# A minibinder against a Gcp-like domain from Candidatus Uhrbacteria

The binder covered a largely helical face of the Gcp-like domain-containing protein from Candidatus Uhrbacteria, where nonpolar side chains lay among charged ones and a loop ran alongside. The 85-residue minibinder met this surface mainly with its strands, plus a helix and loops.

Target sequence: MYLFLSAQDIQQLEVGFLDEQGYTAFFSSVPTPPEMFLFHVDRLMHEWKIEWKTILGVAVVVGPGSFTSTRLSVTMANGIAFARHIPIIGVENIERLSLSVLLSDRDWIPFFHAQKIETFVVPIYDRPPLITLKKIPV

Starting binder: GPGEPVLTSYMKVDGQLVEVILLQNGEIEVKPIKSKDELDPDVRKRIKEFVKKFFGDDDDDDDFFNFDGDNNKPLLLVIDNTPLQ

The two are predicted to dock like this:
Amino acid sequence: MYLFLSAQDIQQLEVGFLDEQGYTAFFSSVPTPPEMFLFHVDRLMHEWKIEWKTILGVAVVVGPGSFTSTRLSVTMANGIAFARHIPIIGVENIERLSLSVLLSDRDWIPFFHAQKIETFVVPIYDRPPLITLKKIPV
Amino acid sequence: GPGEPVLTSYMKVDGQLVEVILLQNGEIEVKPIKSKDELDPDVRKRIKEFVKKFFGDDDDDDDFFNFDGDNNKPLLLVIDNTPLQ
């Protein structure tokens, strides 16, 4: 199973799973505050009878979206990937597709196989304005 | 500056406590927490308060930090803009 996470909208978490062949197995959208994101991931995994040890990779939408929810979902996804020693991929969802649509948008399996373990993803909109910083070499 | 923490998160995944730090430059740092002694006393207190608030019935708050058991209570505690002083 491959875990997919998206929190582009405020107080909304989308959780999905692909099977090992890359077909959509499960999906749910949960209204929740960010503090409960991991609780709901764990709850859905119990409902769907998915064990943490069986997860082969994590994908997370890195943006655009709610500043707080996006950052928390990305940090949660990085923590999961680290704890399980599995690859993580970042997905930019500019069109704001529902995760149920995004899960079938392409063949995701090669993207997981191309990633090295202990690679991390970053949110797109997390960088502060460079108002007071020196120019970055270009 | 660019290497300063912006978010520090503590999460328990499959019985493993993990610290995830998002830096101002956008980089991510992750490390395992192997014992409660690796945590700042203020962080330990916040985790105990979170566990009590959301799980409500622990008669032994130290059980959350017991990594030998099957205590897999999901936790996501976030500390925003905490300086490391």

All structures and binding outcomes here came from computational prediction, not from measurement. Each round mutated the incumbent, the best binder so far, and was compared with it.

## The sheet and its flanks

Round 1 tried Lys12→Leu in the first strand, where the lysine only grazed target Leu38. Affinity was expected to stay about the same, and the starting design remained the incumbent. Leucine made equally little contact, which probably left its greater hydrophobicity unused.

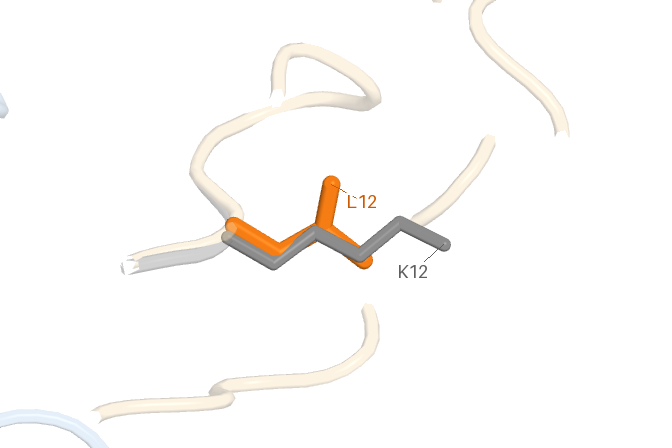
Lys12→Leu, with the old side chain gray and the new one orange; target residues, blue in close-ups, are too distant to appear here. Throughout, dashed lines are the polar contacts of just the one model drawn; some don't hold up in repeat predictions, and the text doesn't count them.

In round 2, Val20→Ser replaced a second-strand valine that rested on target Thr75. The mutation was expected to reduce affinity sharply. Serine hardly reached the threonine, suggesting that this spot needed more nonpolar bulk than a small hydroxyl-bearing residue offers.

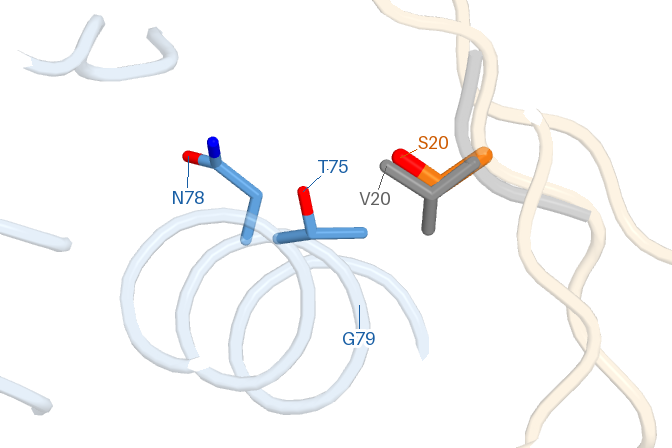
Val20→Ser beside target Thr75, Asn78 and Gly79.

Round 3 combined Leu7→Asp/Leu22→Glu/Glu27→Phe. The leucines lay against target Arg71 and Asp126, respectively, while Glu27 had no lasting contact. The trio was expected to reduce affinity. Both new acids formed salt bridges with Arg71, Glu22 hydrogen-bonded to target Tyr125, and Phe27 skimmed target Val122. The polar bonds may not have repaid the loss of leucine packing and the cost of stripping water from charges.

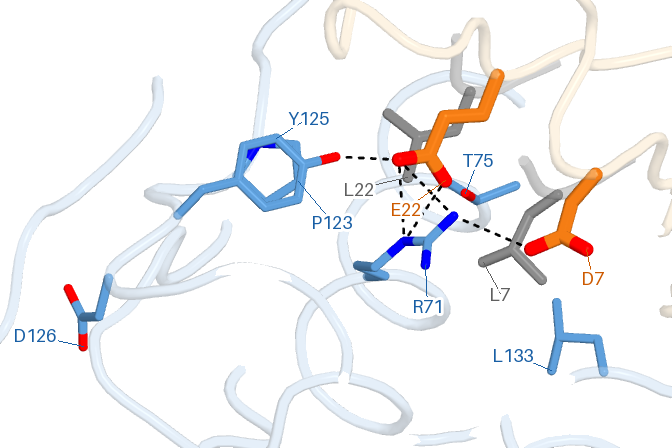
Leu7→Asp/Leu22→Glu near target Arg71, Tyr125 and Asp126.

Round 4 introduced Gln16→Asn/Leu22→Arg/Phe50→Leu, at residues that touched target Ala83, Asp126 and, faintly, Glu35. A large reduction in affinity was expected. Arg22 met target Val122 and gave Asp126 a salt bridge and a backbone hydrogen bond, but Asn16 and Leu50 held no steady contact, and binder Ile28 left target Asn78. No single mutation could be blamed.

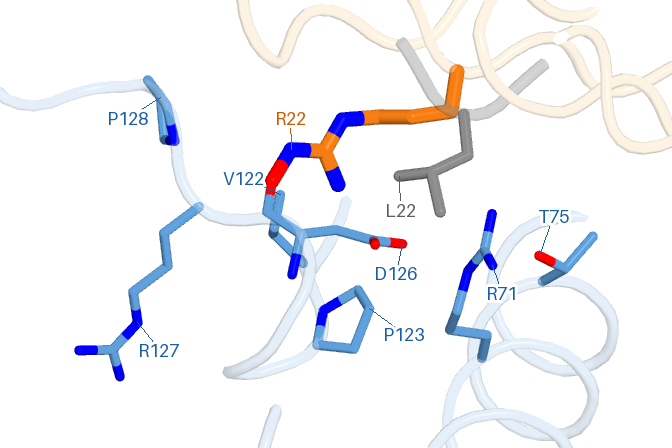
Leu22→Arg near target Val122 and Asp126.

## The third strand and its neighbours

Val30→Phe, in round 5, altered a third-strand residue seated against target Phe82 and Phe120. It was expected to reduce affinity greatly. The ring kept both partners and added target Asn78, yet binder Leu7, Val13 and Leu22 all lost contacts. The extra bulk plausibly pushed the sheet out of position.

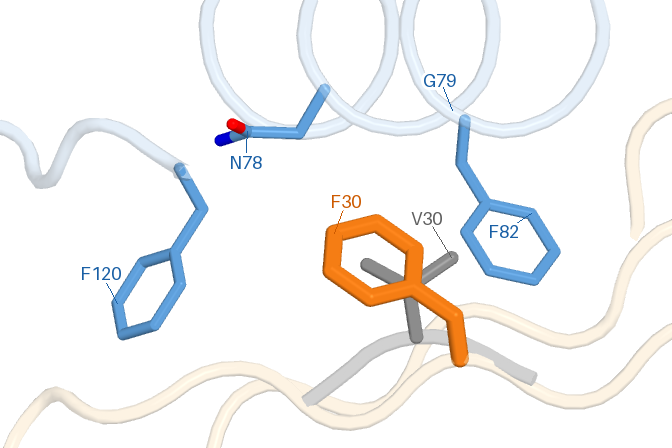
Val30→Phe among target Asn78, Phe82 and Phe120.

Round 6 tried Val30→Ala against the same two phenylalanines. This was expected to enhance affinity, and the variant became the incumbent. Alanine still touched both rings, and binder Val18 now reached target Ala83. A lone methyl group probably let the sheet settle closer.

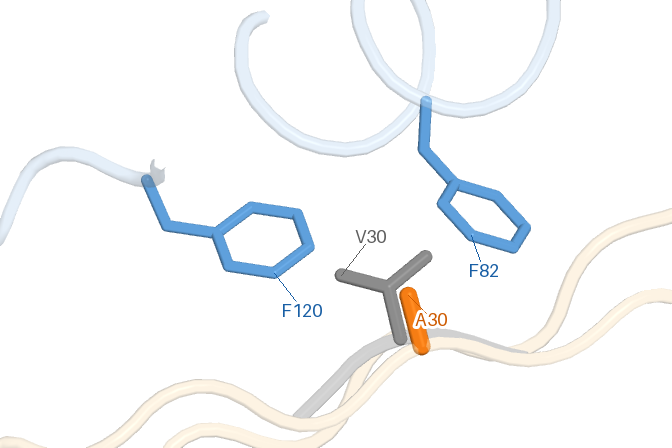
Val30→Ala against target Phe82 and Phe120.

Round 7 added Met11→Val/Gln24→Lys/Phe55→Tyr. Met11 stretched across target Thr75, Met76 and Gly79, Gln24 had no steady partner, and Phe55 lay on target Phe39. Expected to enhance affinity, the set was carried forward as the new incumbent. Val11 touched only Gly79, Lys24 stayed free, and Tyr55 kept Phe39. Binder Ser9 gained a hydrogen bond to Thr75, while Val20 moved from Thr75 to target Asn78. The shorter residue at 11 may have allowed this reseating, but it was not tested alone.

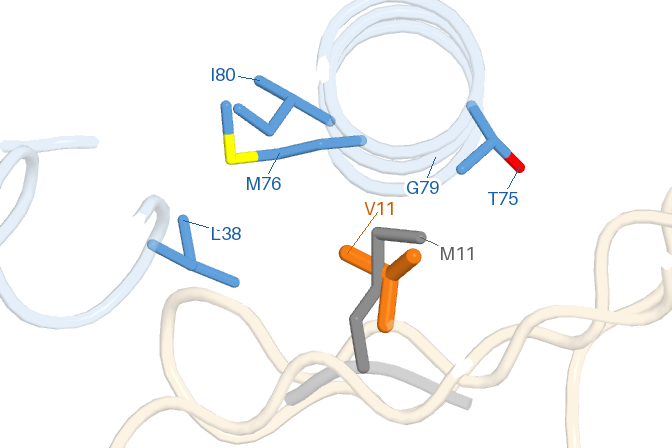
Met11→Val over target Thr75, Met76 and Gly79.

In round 8 came Val13→Pro/Ala30→Arg/Leu75→Gly. Val13 leaned on target Trp52, Ala30 on the two phenylalanines, and Leu75 brushed target Leu38. Affinity was expected to fall steeply, and the variant could not be placed on the target with confidence. Arginine may have crowded position 30, while proline and glycine both tend to destabilize strands.

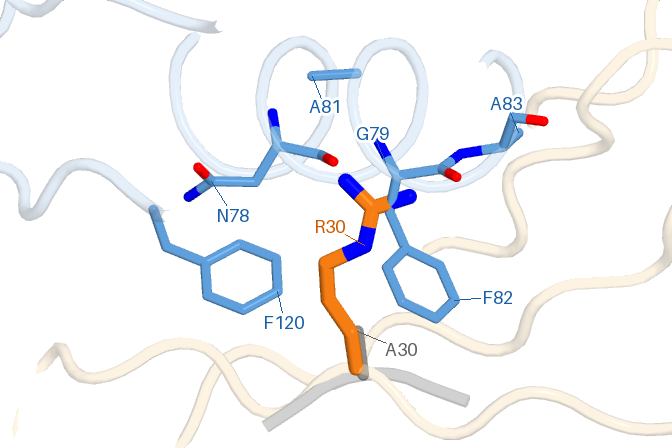
Ala30→Arg, overlaid on the earlier design's pose, near target Phe82 and Phe120.

Round 9 tested Val18→Ile/Gly26→Tyr/Pro74→His. On the target, Val18 covered Gly79, Phe82 and Ala83, Gly26 lay just within reach of Val122, Asp126 and Pro128, and Pro74 met Leu38 and Asp42. The combination was expected to reduce affinity substantially. Tyr26 pressed on target Asp126 through Pro128 and His74 hydrogen-bonded to Asp42, but Ile18 lost Gly79, and binder Leu7, Val20 and Tyr55 each lost a contact. Three larger side chains perhaps disturbed a close fit.

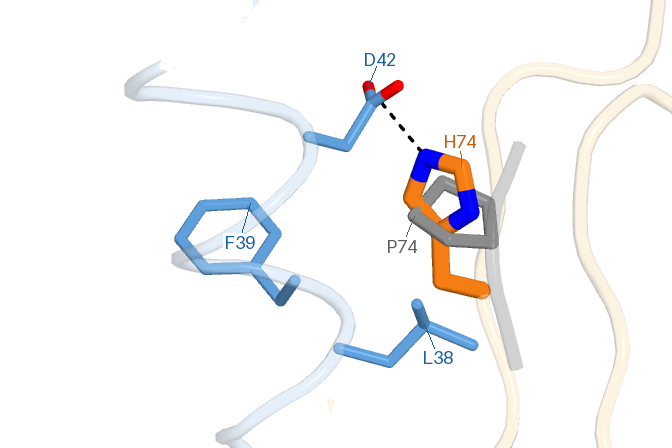
Pro74→His beside target Leu38, Phe39 and Asp42.

## The rim and the loop beside target Leu38

Lys31→Arg, in round 10, changed a residue in glancing contact with target Phe82. No appreciable shift in affinity was expected, so the round 7 design stayed. Arginine kept both the positive charge and the marginal contact.

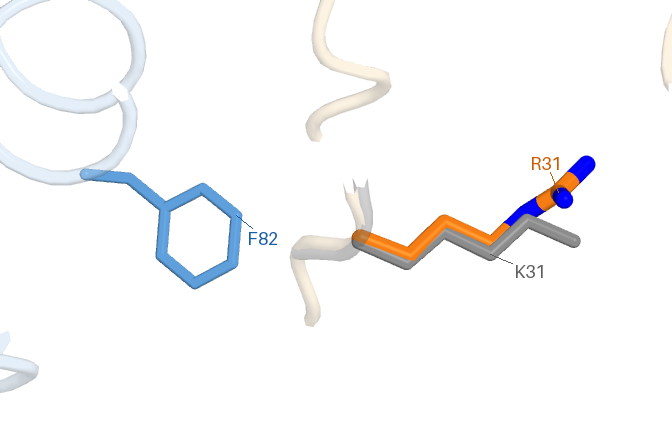
Lys31→Arg near target Phe82.

Round 11 made Phe50→Lys in the binder's helix, where the ring scarcely touched target Glu35. Affinity was expected to hold level, and the mutation was not kept. Lysine formed no salt bridge with the glutamate, probably sitting too far out for its charge to help.

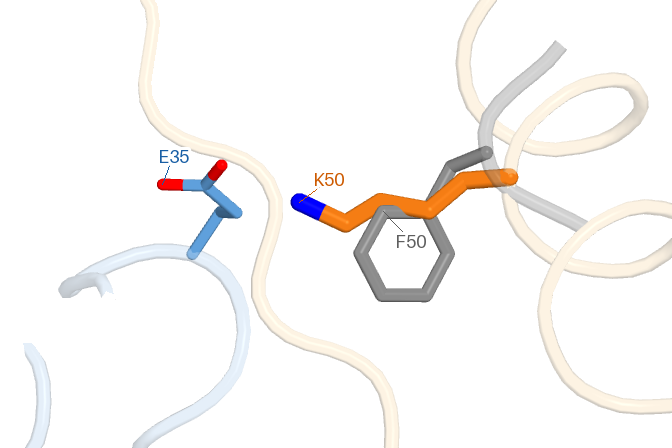
Phe50→Lys near target Glu35.

Round 12 joined Leu7→Trp/Leu22→Lys/Pro74→Met. These positions contacted, in turn, target Arg71 and Thr75, Asp126, and Leu38 and Asp42. The set was expected to reduce affinity severely. All those contacts survived, with Trp7 adding a hydrogen bond to Asp126 and Lys22 reaching target Val122. However, binder Val18 left target Gly79, Val20 left Asn78 and Tyr55 left Phe39, hinting that the longer side chains had displaced the binder.

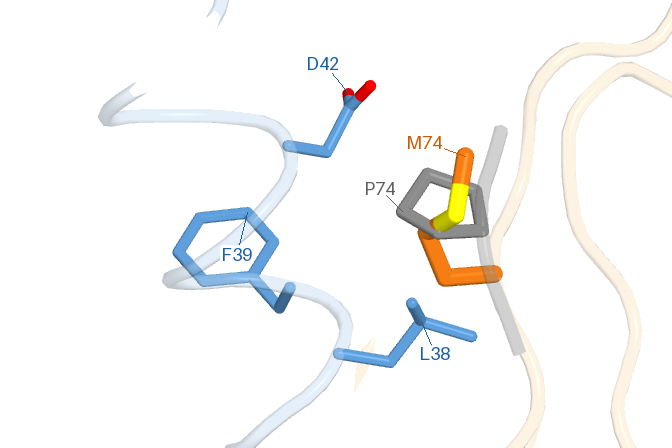
Pro74→Met beside target Leu38, Phe39 and Asp42.

In round 13, Pro74→Val alone changed the loop residue lying on target Leu38 and Asp42. It was expected to leave affinity essentially unchanged, and the incumbent stood. Valine kept both partners and added target Trp52, so another compact nonpolar residue apparently served equally well.

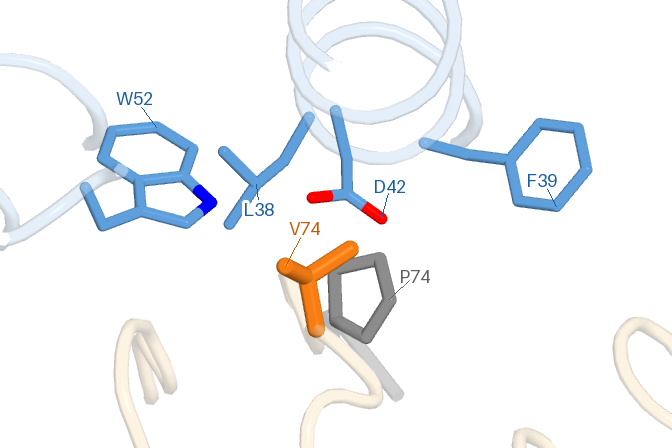
Pro74→Val among target Leu38, Asp42 and Trp52.

Round 14 applied Pro32→Glu to a third-strand residue resting on target Phe82. Expected affinity was much as before, and the mutation was left behind. Glutamate only brushed the ring, while binder Gln16 gained a hydrogen bond to target Arg84. Either the proline contact mattered little or the new bond offset its loss.

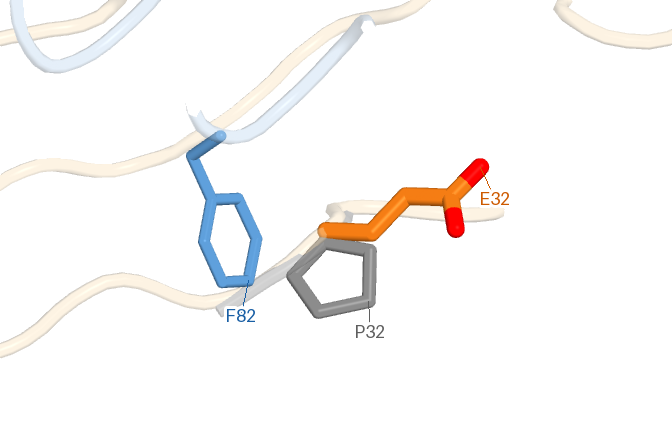
Pro32→Glu near target Phe82.

## The strands over the target's helices

Round 15 brought Val13→Met/Leu22→Tyr/Val78→Phe to residues that lay on target Trp52, Asp126 and Leu72, respectively. Together they were expected to reduce affinity. Met13 added target Leu38 and Ala83, Phe78 added Pro34, and Tyr22 traded Asp126 for Pro123. Binder Val18 and Val20 again lost target Gly79 and Asn78, so the added bulk may have loosened the sheet's centre.

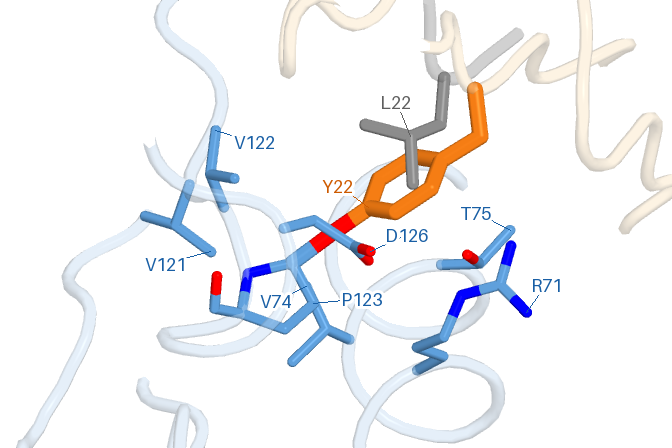
Leu22→Tyr near target Pro123 and Asp126.

Round 16 examined Val11→Glu/Ala30→Val/Arg44→Ala. Val11 sat on target Gly79 and Ala30 on Phe82 and Phe120, while Arg44 had no stable contact. A major reduction in affinity was expected. Glu11 hydrogen-bonded to the backbone of target Met76, Val30 kept both rings, and binder Ser9 lost its hold on target Thr75. The return to valine undid an earlier predicted gain, and a charge on this mostly nonpolar patch probably added to the cost.

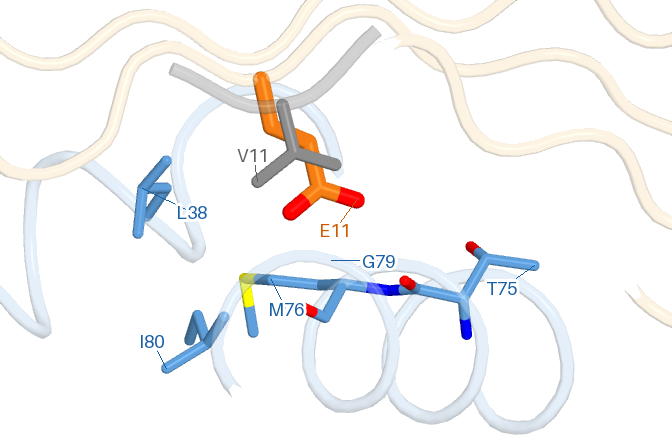
Val11→Glu near target Thr75, Met76 and Gly79.

Val11→Ile/Gln16→Lys/Phe50→Tyr made up round 17. Val11 rested on target Gly79, and the other two made only faint contact with target Ala83 and Glu35. Little effect on affinity was expected, and the incumbent was retained. Ile11 kept Gly79, Tyr50 remained peripheral, and Lys16 lay on Ala83 close to the like charge of target Arg84. The branched nonpolar character preserved at 11 likely explained part of the tolerance.

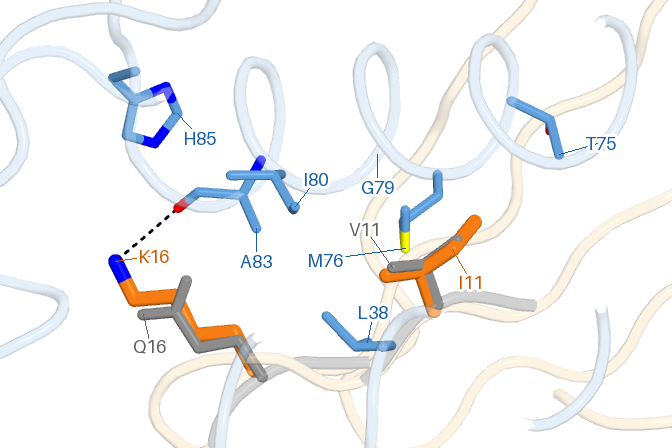
Val11→Ile/Gln16→Lys near target Gly79 and Ala83.

Round 18 tried Val18→Ser/Pro32→Arg/Leu76→Ala. Val18 spanned target Gly79, Phe82 and Ala83, Pro32 touched Phe82, and Leu76 lay on target Met76. The mutations were expected to reduce affinity. Arg32 hydrogen-bonded to target Phe82 and His85 and formed a salt bridge with Glu118, but Ser18 retained only Phe82 and Ala76 exchanged Met76 for Leu38. Lost nonpolar packing may have outweighed the new polar bonds.

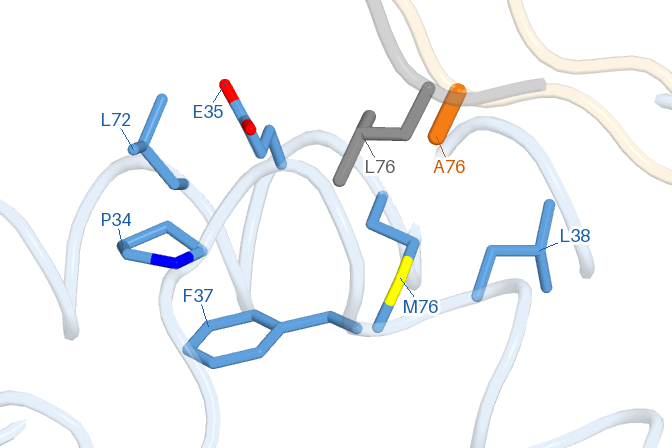
Leu76→Ala near target Leu38, Leu72 and Met76.

## The whole interface

The best design was that of round 7, carrying Met11→Val/Gln24→Lys/Val30→Ala/Phe55→Tyr. Its interface was modelled with confidence, and it was expected to have much higher affinity than the starting binder.

Final binder: GPGEPVLTSYVKVDGQLVEVILLKNGEIEAKPIKSKDELDPDVRKRIKEFVKKFYGDDDDDDDFFNFDGDNNKPLLLVIDNTPLQ

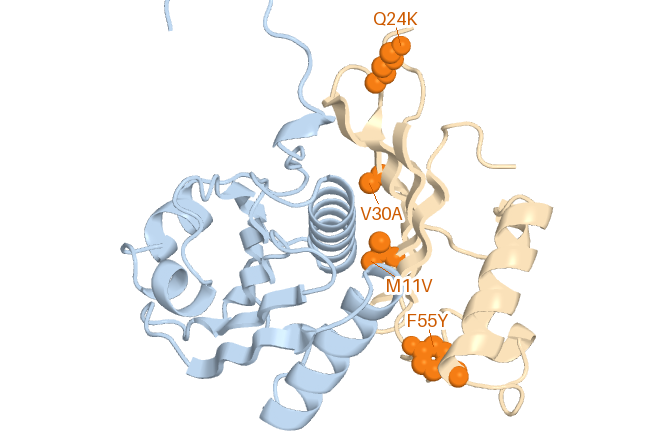
The final complex, with the target pale blue, the binder pale orange and side chains that differ from the start as orange spheres.

The predictions favored a close-lying sheet of compact, mostly nonpolar side chains. The clearest single-mutation evidence was for alanine at binder position 30, against target Phe82 and Phe120, and for valine over serine at 20, near target Thr75 and Asn78. Valine or isoleucine suited position 11 over target Gly79, with binder Ser9 bonding to Thr75 and Val18 covering Gly79, Phe82 and Ala83.

Around this centre, the favored design kept Leu7 on target Arg71, Leu22 on Asp126, Leu76 on Met76, Val78 on Leu72, Val13 on Trp52 and Tyr55 on Phe39, with Asp14 paired to Arg84. Their individual contributions were not isolated. Proline or valine fitted position 74, and positions 12, 31, 32 and 50 each tolerated a substitution without predicted gain.

The predictions argued against bulk at position 30, serine in place of the central valines, and sets of mutations that enlarged several contact residues or put charges at 7, 11 or 22. New salt bridges and hydrogen bonds repeatedly failed to make up for a poorer modelled fit.